The target is the type II secretion system protein GspE N-terminal domain-containing protein from Desulfuromonas sp., or possibly one domain of it.

Target sequence: MECSRQCLRFGELALKMGYITPEQLSTALARQEQDNRSNHHRVLGLILYDEGWMTTTQIEQVLKGVFLLPEADVSVR

Starting antibody Fv, numbered sequentially along each chain: VH: EVQLVESGGGLVQPGGSLRLSCAASGFTFSDYIMSWVRQAPGKGPEWVANIHEHGDLTHYVDSVKGRFTISRDNAKNSLYLQMNSLRAEDTAVYYCARTEIRSNSFAYWGQGTLVTVSS VL: DIQMTQSPSSLSASVGDRVTVTCRASEFIDSFLNWYQQKPGKAPKVLIYAASKLQSGVPSRFSGSGSGTDFTLTISSLQPEDFATYYCQQAYNRPYTFGQGTKLEIK

Computed backbone of the complex, before any changes:
Amino acid sequence: MECSRQCLRFGELALKMGYITPEQLSTALARQEQDNRSNHHRVLGLILYDEGWMTTTQIEQVLKGVFLLPEADVSVR
Amino acid sequence: EVQLVESGGGLVQPGGSLRLSCAASGFTFSDYIMSWVRQAPGKGPEWVANIHEHGDLTHYVDSVKGRFTISRDNAKNSLYLQMNSLRAEDTAVYYCARTEIRSNSFAYWGQGTLVTVSS
Amino acid sequence: DIQMTQSPSSLSASVGDRVTVTCRASEFIDSFLNWYQQKPGKAPKVLIYAASKLQSGVPSRFSGSGSGTDFTLTISSLQPEDFATYYCQQAYNRPYTFGQGTKLEIK
Repeated sequence: MECSRQCLRFGELALKMGYITPEQLSTALARQEQDNRSNHHRVLGLILYDEGWMTTTQIEQVLKGVFLLPEADVSVR
Repeated sequence: EVQLVESGGGLVQPGGSLRLSCAASGFTFSDYIMSWVRQAPGKGPEWVANIHEHGDLTHYVDSVKGRFTISRDNAKNSLYLQMNSLRAEDTAVYYCARTEIRSNSFAYWGQGTLVTVSS
Repeated sequence: DIQMTQSPSSLSASVGDRVTVTCRASEFIDSFLNWYQQKPGKAPKVLIYAASKLQSGVPSRFSGSGSGTDFTLTISSLQPEDFATYYCQQAYNRPYTFGQGTKLEIK
């Protein structure tokens, strides 16, 4: 099961805001895929929180960015 | 200046209990994951447990699960470790450590408190 | 659990020497590796995080390299205050495990 469009937008914005590194995003996505294969589904933000890579405040800031301007970041895909 | 001060260590018999405390200052305590890290004589450090900034999520090394409980009181800037059913192999200096966001490194440590479990 | 093996267990060196210590993980840890210095009676002090990033306040003679399973800490010109025990620590998976240490002694 692949990361959804909203999941990828969350990850991309978290990178742009400097809250995570590319390596952390890649690792979190791989762990999400492993969870999905074992029928233990976790959203990306929960994985990043569980691993200590993002705080709840940072997750909220990213979520606000995704919900407020969801189409602007994908116009050049 | 970040400061972490542990207390509550001592000599205890196997099967006994101790409660460690850590007083934090010089930073916003509620913004950080906090950890207990222990070091047995002549050995490397061992991460024991952590607790997320709101106390909602905890993790433990397997050897202490069911015996140790990490907790925090953000109003008092304090971290705790309740240690029950102590064993000889729990003998160590116990450090309170701030867990750095993203790296999960321990950039700030207290002075440590010694726990000795001996008959 | 991810086992961290350091080499050598100890070494002797002189002030001014270039010193290299290594750390090997039992499985892939990407770049999620931290290096610490510890002096007797003191808590460990972080030197390097994320394999190669220098902690604020740490002298530039310390550097880290590696990714995957093999990592190196280098001290380019040893100073008297650098005689200590050095530990690596992986931050890839819980439990966050440390190596057994490398003791650096004055020759």

All structures and binding outcomes here are computed predictions, not experimental measurements.

Heavy-chain H52Q/H54E with light-chain D30S: predicted binding deteriorates versus the starting design. In CDR-H2, the original His52 lies against target Tyr49 and Asp50 and hydrogen-bonds to their backbone, while His54 hydrogen-bonds to target Thr56. Light-chain Asp30, in CDR-L1, touches target Glu23. The variant cannot be placed reliably on the target, and the loss cannot be assigned to any one mutation.

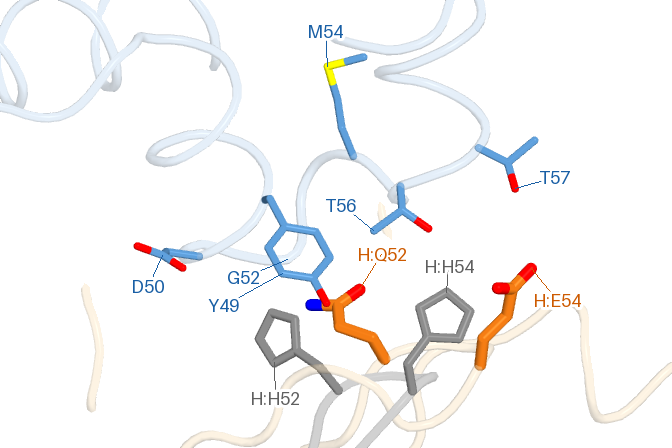
Heavy-chain H52Q/H54E near target Tyr49, Asp50 and Thr56, with old side chains in gray, new ones in orange and target residues in blue. Throughout, dashed lines are the polar contacts of just the one model drawn; the discussion ignores those that don't recur across predictions.

The binder with heavy-chain I33M is expected to bind about as avidly as the starting design, still the best design so far. Both Ile and Met at this CDR-H1 position only graze target Gly52. Elsewhere, heavy-chain Arg102 gains contact with target Trp53, while light-chain Asp30 and Phe32 lose contact with target Glu23. The flexible Met seems to fit without adding anything, and Ile33 stays.

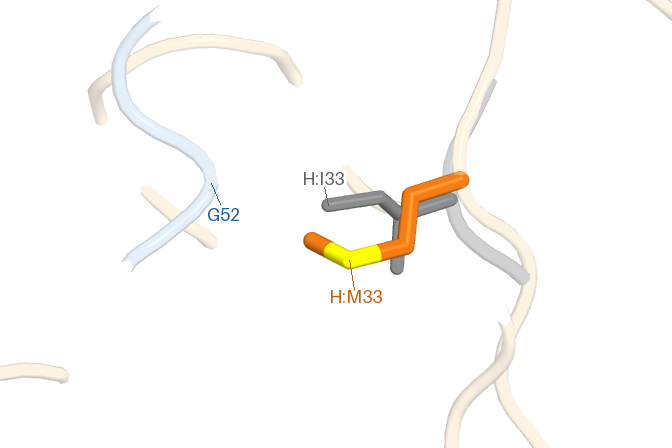
Heavy-chain I33M beside target Gly52.

Engineered into the best design so far, the heavy-chain I33A/D56E/S103H mutations are predicted to loosen binding. Ala shortens the side chain near target Gly52, and Glu lengthens the CDR-H2 residue that touches and hydrogen-bonds to target Tyr49. His replaces a CDR-H3 serine with no consistent target contact. No dependable complex emerges to show which matters, and all three are discarded.

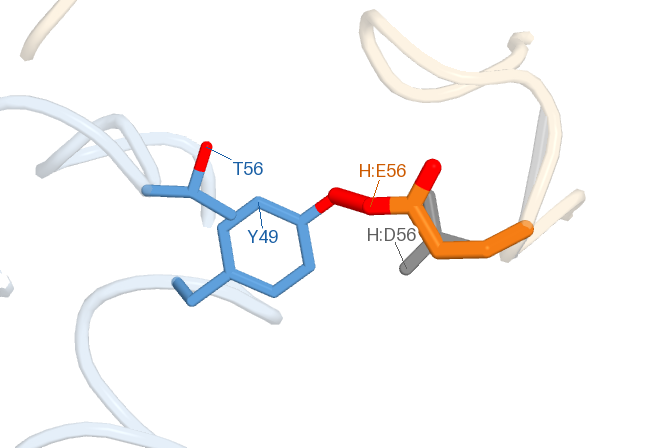
Heavy-chain D56E with target Tyr49 and Thr56.

For heavy-chain D56S with light-chain F32R/Y96F, the computed binding call is a loss against the best design so far. Heavy-chain Asp56 contacts target Tyr49, and light-chain Tyr96 only brushes target Glu51. Light-chain Phe32 has a broader role, resting against target Glu23, Gln24, Thr27 and Trp53. Replacing that ring with a flexible, charged Arg is a plausible cause, but the mutation is not isolated and the variant's position is uncertain.

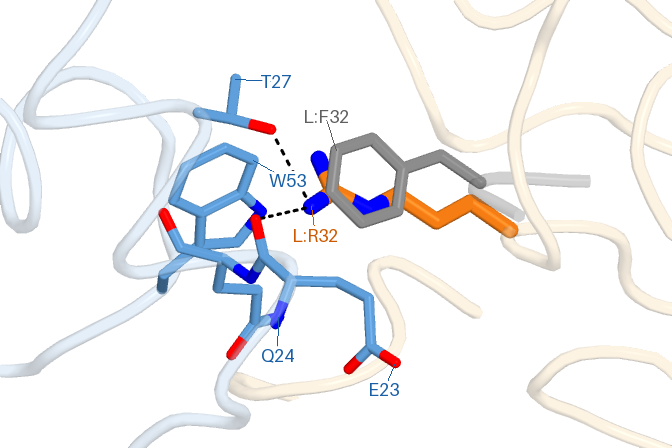
Light-chain F32R among target Glu23, Gln24, Thr27 and Trp53.

The heavy-chain L57F mutant is expected to bind less avidly than the best design so far. Leu57, in CDR-H2, sits against the target helix at Tyr49 and Asp50. With Phe, the binder has no well-defined placement. Both residues are hydrophobic, so shape may be the problem: a larger, flat ring may not fit where the branched leucine does.

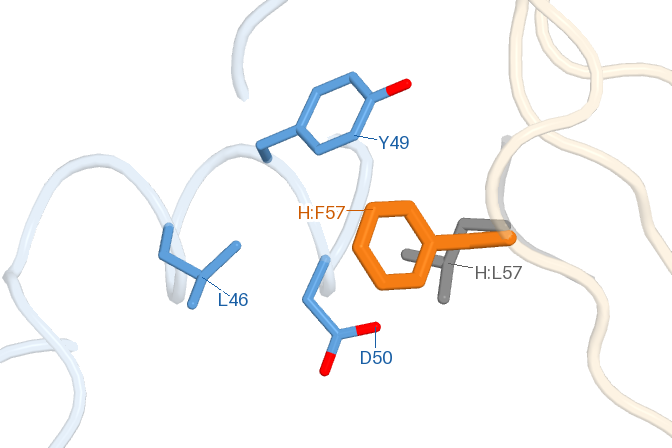
Heavy-chain L57F, laid onto the earlier design's pose, with target Leu46, Tyr49 and Asp50.

The heavy-chain E53Y/D56F/N104R change is predicted to hurt binding relative to the best design so far. Glu53, in CDR-H2, lightly touches target Tyr49, Thr55 and Thr56, and Asp56 hydrogen-bonds to target Tyr49. Asn104, in CDR-H3, hydrogen-bonds to the backbone of target Glu51. Every replacement is larger, and Phe cannot keep the Tyr49 bond. Crowding or lost polar contacts could be responsible, but the complex is too uncertain to tell.

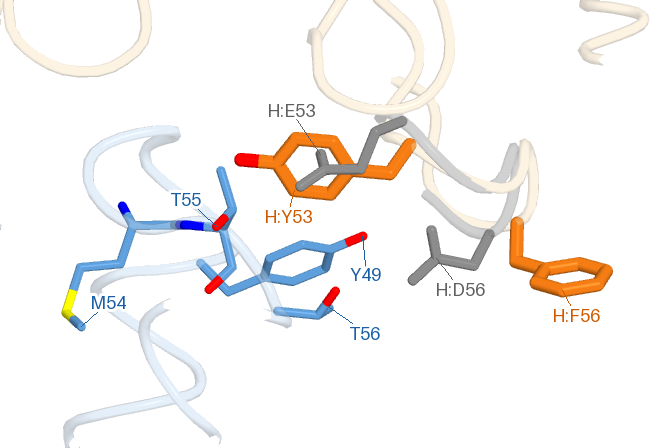
Heavy-chain E53Y/D56F, laid onto the earlier design's pose, with target Tyr49, Met54, Thr55 and Thr56.

Heavy-chain H52N: modelled binding deteriorates versus the best design so far, and no reliable arrangement is found. Asn can form hydrogen bonds, but it is smaller than His. It may fail to reach the backbone of target Tyr49 and Asp50 or to cover those residues as the ring does.

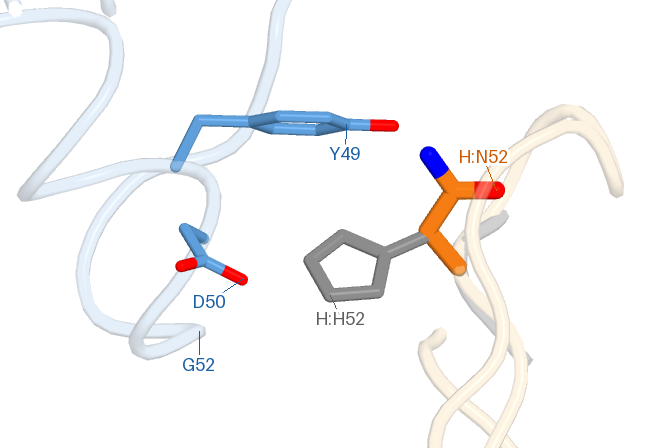
Heavy-chain H52N, laid onto the earlier design's pose, with target Tyr49, Asp50 and Gly52.

The binder with light-chain R94F is predicted to bind less avidly than the best design so far. Arg94, in CDR-L3, forms salt bridges with target Asp50 and Glu51 and a hydrogen bond to the Asp50 backbone. Phe can supply neither kind of interaction, and the variant does not settle convincingly on the target. This acidic patch appears to need a positively charged partner.

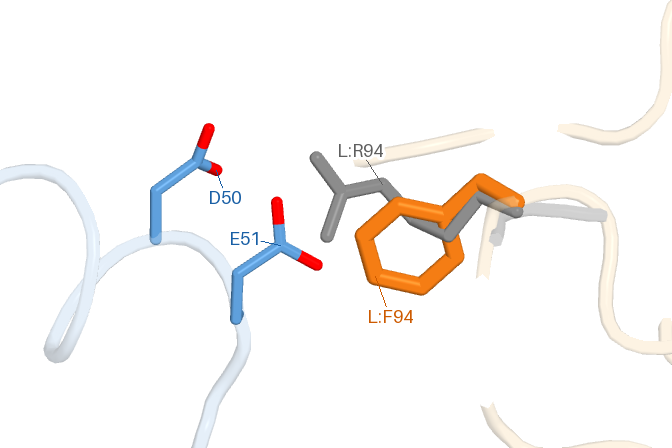
Light-chain R94F, laid onto the earlier design's pose, with target Asp50 and Glu51.

Introduced alone into the best design so far, the heavy-chain H54E mutation is expected to loosen binding. It removes the histidine that hydrogen-bonds to target Thr56, and no trustworthy complex results. Glu can also accept a hydrogen bond, so the difficulty may be the missing ring or the added negative charge beside heavy-chain Glu53 and Asp56. This mutation may also have contributed to the first variant's outcome.

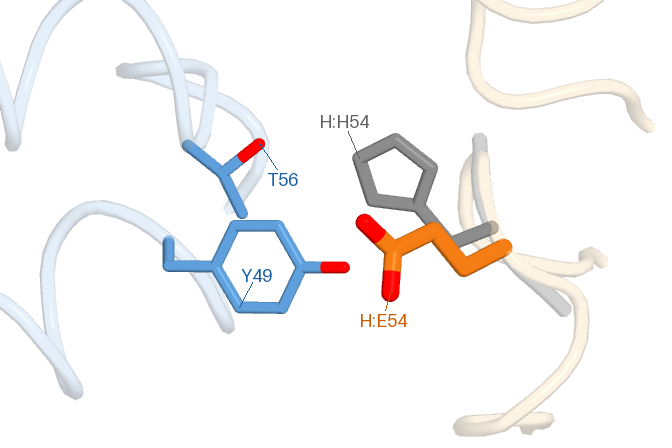
Heavy-chain H54E, laid onto the earlier design's pose, with target Tyr49 and Thr56.

The computed binding call for light-chain D30N is a gain over the best design so far. Asn30 touches target Glu23 just as Asp30 does, and heavy-chain Arg102 picks up contact with target Trp53. That contact also appears with I33M, without benefit. A likelier explanation is that the neutral amide keeps the side chain's shape while removing repulsion from Glu23. D30N is carried forward.

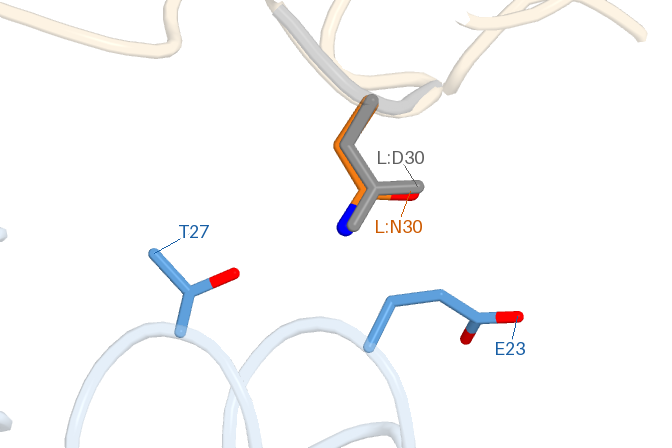
Light-chain D30N with target Glu23 and Thr27.

The heavy-chain H52Q mutant is predicted to bind less avidly than the best design so far, which now carries light-chain Asn30. Gln52 keeps the contact with target Tyr49 and the hydrogen bond to its backbone, but no longer lies against target Asp50. In this setting the slimmer amide seems to cover the helix less well than the ring, and His52 stays.

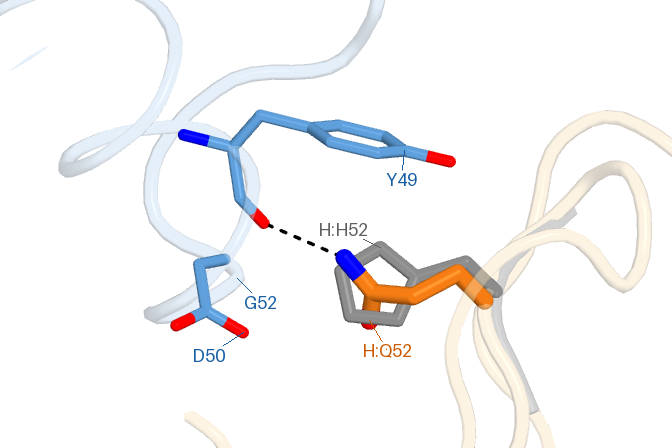
Heavy-chain H52Q with target Tyr49, Asp50 and Gly52.

The heavy-chain D56K/R102G/N104Y change is predicted to hurt binding severely relative to the best design so far. Arg102, in CDR-H3, rests against target Tyr19 and Trp53 and hydrogen-bonds to the Gly18 backbone, while its own backbone bonds to target Gln24 and Gly52. Gly removes the side chain and probably makes the loop more flexible. The other mutations reverse the charge beside target Tyr49 and put a bulky ring in place of the Asn bonded to target Glu51. The variant has no credible placement, and their separate effects are unknown.

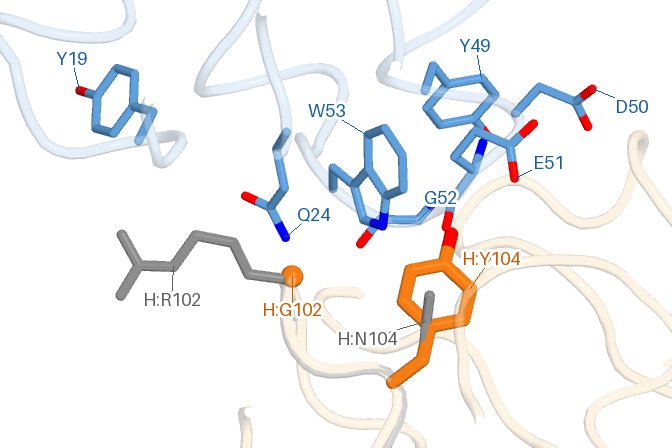
Heavy-chain R102G/N104Y, laid onto the earlier design's pose, with target residues including Tyr19, Gln24, Glu51 and Trp53.

Heavy-chain I33Y: predicted binding deteriorates sharply versus the best design so far. Ile33 only skims target Gly52, yet with Tyr the complex cannot be modelled reliably. Since Met is tolerated here, the space probably accommodates an aliphatic chain but not a rigid, hydroxyl-bearing ring. A light contact does not necessarily mean spare room.

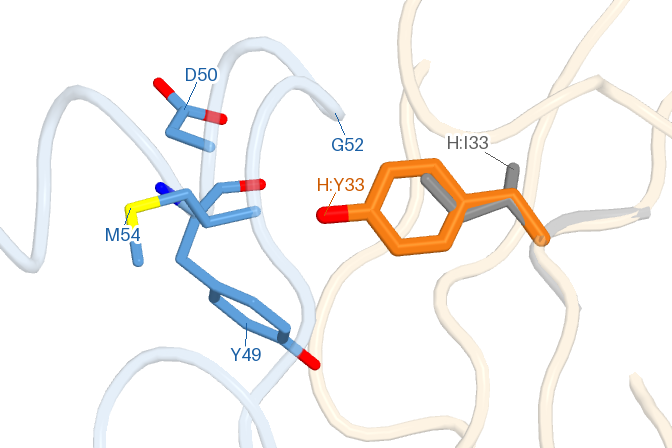
Heavy-chain I33Y, laid onto the earlier design's pose, with target Tyr49, Asp50, Gly52 and Met54.

The binder with heavy-chain H52Q/I101L/N104T is expected to bind more avidly than the best design so far. In CDR-H3, Ile101 contacts only target Thr55, whereas Leu101 lies along the target loop at Trp53, Met54 and Thr55 and hydrogen-bonds through its backbone to target Gln24. Thr104 gives up the bond to the target Glu51 backbone and just grazes Trp53. Gln52 again keeps target Tyr49 and loses Asp50.

The neighboring heavy-chain residues adjust too. Ile33 settles against target Gly52, and Glu53 meets target Thr55 and bonds to the Thr56 backbone. His59 loses its hydrogen bond to target Asp50, and Arg102 loses its Tyr19 contact and its backbone bond to Gly52. Because H52Q alone is unfavorable, the gain plausibly comes from the CDR-H3 pair or from the combination, though neither I101L nor N104T is isolated. All three mutations are carried forward.

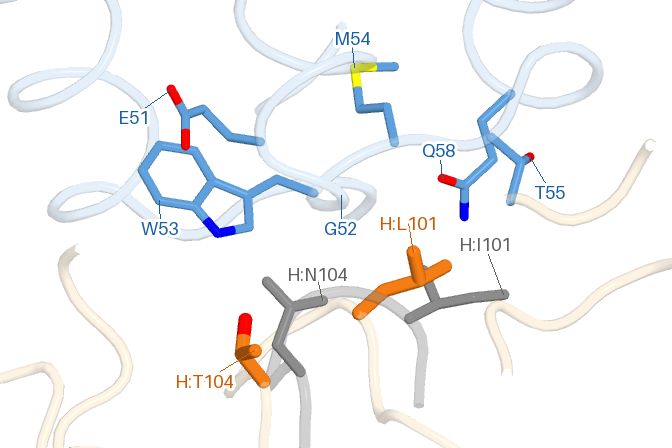
Heavy-chain I101L/N104T with target residues including Glu51, Trp53, Met54 and Thr55.

Engineered into the best design so far, the heavy-chain E53D mutation is predicted to tighten binding. Asp53 keeps the contact with target Thr55 and the hydrogen bonds to the side chain and backbone of Thr56. It also lies against Thr56 and bonds to the backbone of target Thr57. These last two residues begin a helix, where free backbone NH groups suit a carboxylate, and the shorter side chain probably positions it better. Heavy-chain Gln52 gains a bond to the target Met54 backbone, while His54 loses its bond to Thr56. E53D is carried forward.

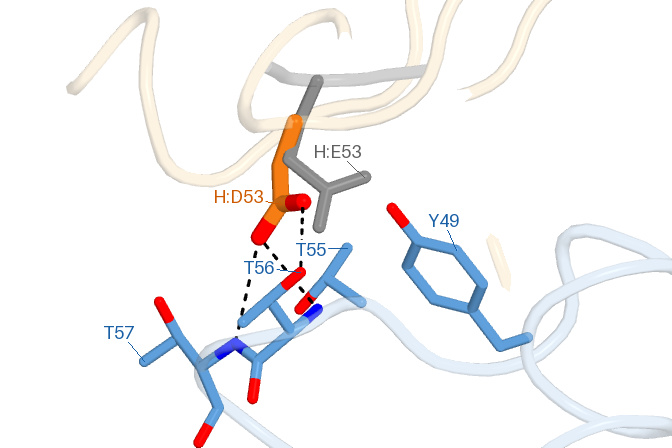
Heavy-chain E53D with target Tyr49, Thr55, Thr56 and Thr57.

The computed binding call for heavy-chain D56S is essentially no change from the best design so far. Ser56 hydrogen-bonds to target Tyr49 as Asp56 does, and heavy-chain His54 regains its bond to target Thr56. A small polar side chain seems sufficient here, with or without charge. This suggests that the light-chain mutations caused the earlier loss involving D56S, although the background differs. Asp56 stays.

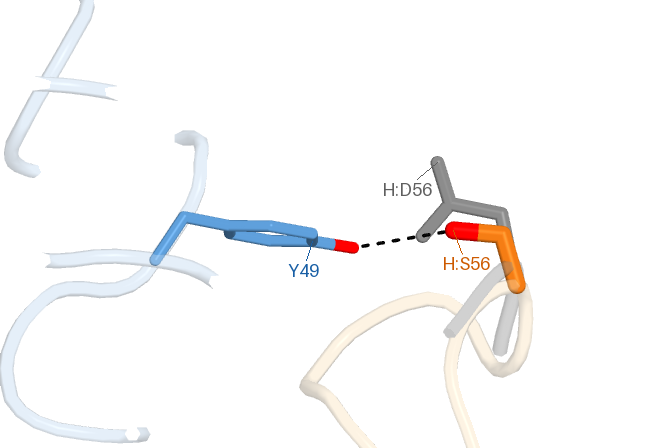
Heavy-chain D56S beside target Tyr49.

The best design overall carries heavy-chain H52Q/E53D/I101L/N104T and light-chain D30N. It is predicted to bind far better than the starting design, with a confidently modelled interface.

Final sequence: VH: EVQLVESGGGLVQPGGSLRLSCAASGFTFSDYIMSWVRQAPGKGPEWVANIQDHGDLTHYVDSVKGRFTISRDNAKNSLYLQMNSLRAEDTAVYYCARTELRSTSFAYWGQGTLVTVSS VL: DIQMTQSPSSLSASVGDRVTVTCRASEFINSFLNWYQQKPGKAPKVLIYAASKLQSGVPSRFSGSGSGTDFTLTISSLQPEDFATYYCQQAYNRPYTFGQGTKLEIK

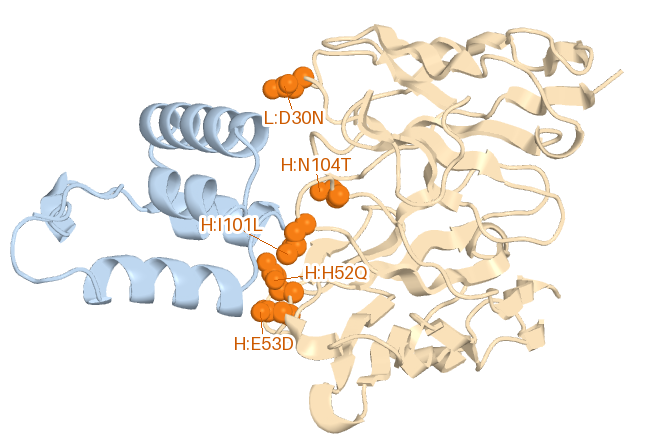
The final complex, with the target in pale blue, the binder in pale orange and side chains that differ from the start as orange spheres.

Against this target, the predictions favor a short carboxylate at heavy-chain 53, facing the helix start at target Thr56 and Thr57, with His54 beside it. Around target Tyr49 and Asp50, they favor Leu at heavy-chain 57, a small polar residue at 56 and a hydrogen-bond donor long enough to reach the backbone at 52. Gln52 is favored only together with Leu101 and Thr104, a combination that lays Leu101 against target Trp53 and Thr55. Heavy-chain 33 suits an aliphatic residue over target Gly52, and Arg102 bonds to the backbone of target Gly18 and Ile20 in the final model.

On the light chain, the predictions favor Arg94 at target Asp50 and Glu51 and neutral Asn30 beside target Glu23. The aromatic Phe32 covers target Glu23, Gln24, Thr27 and Trp53, while Tyr92 meets target Thr27 and Arg31. The predictions disfavor aromatic rings at heavy-chain 33 and 57, Asn at heavy-chain 52, Glu at heavy-chain 54, a negative charge at light-chain 30 and Phe in place of light-chain Arg94. Replacing light-chain Phe32 or heavy-chain Arg102 also looks risky, although each is changed only alongside other mutations.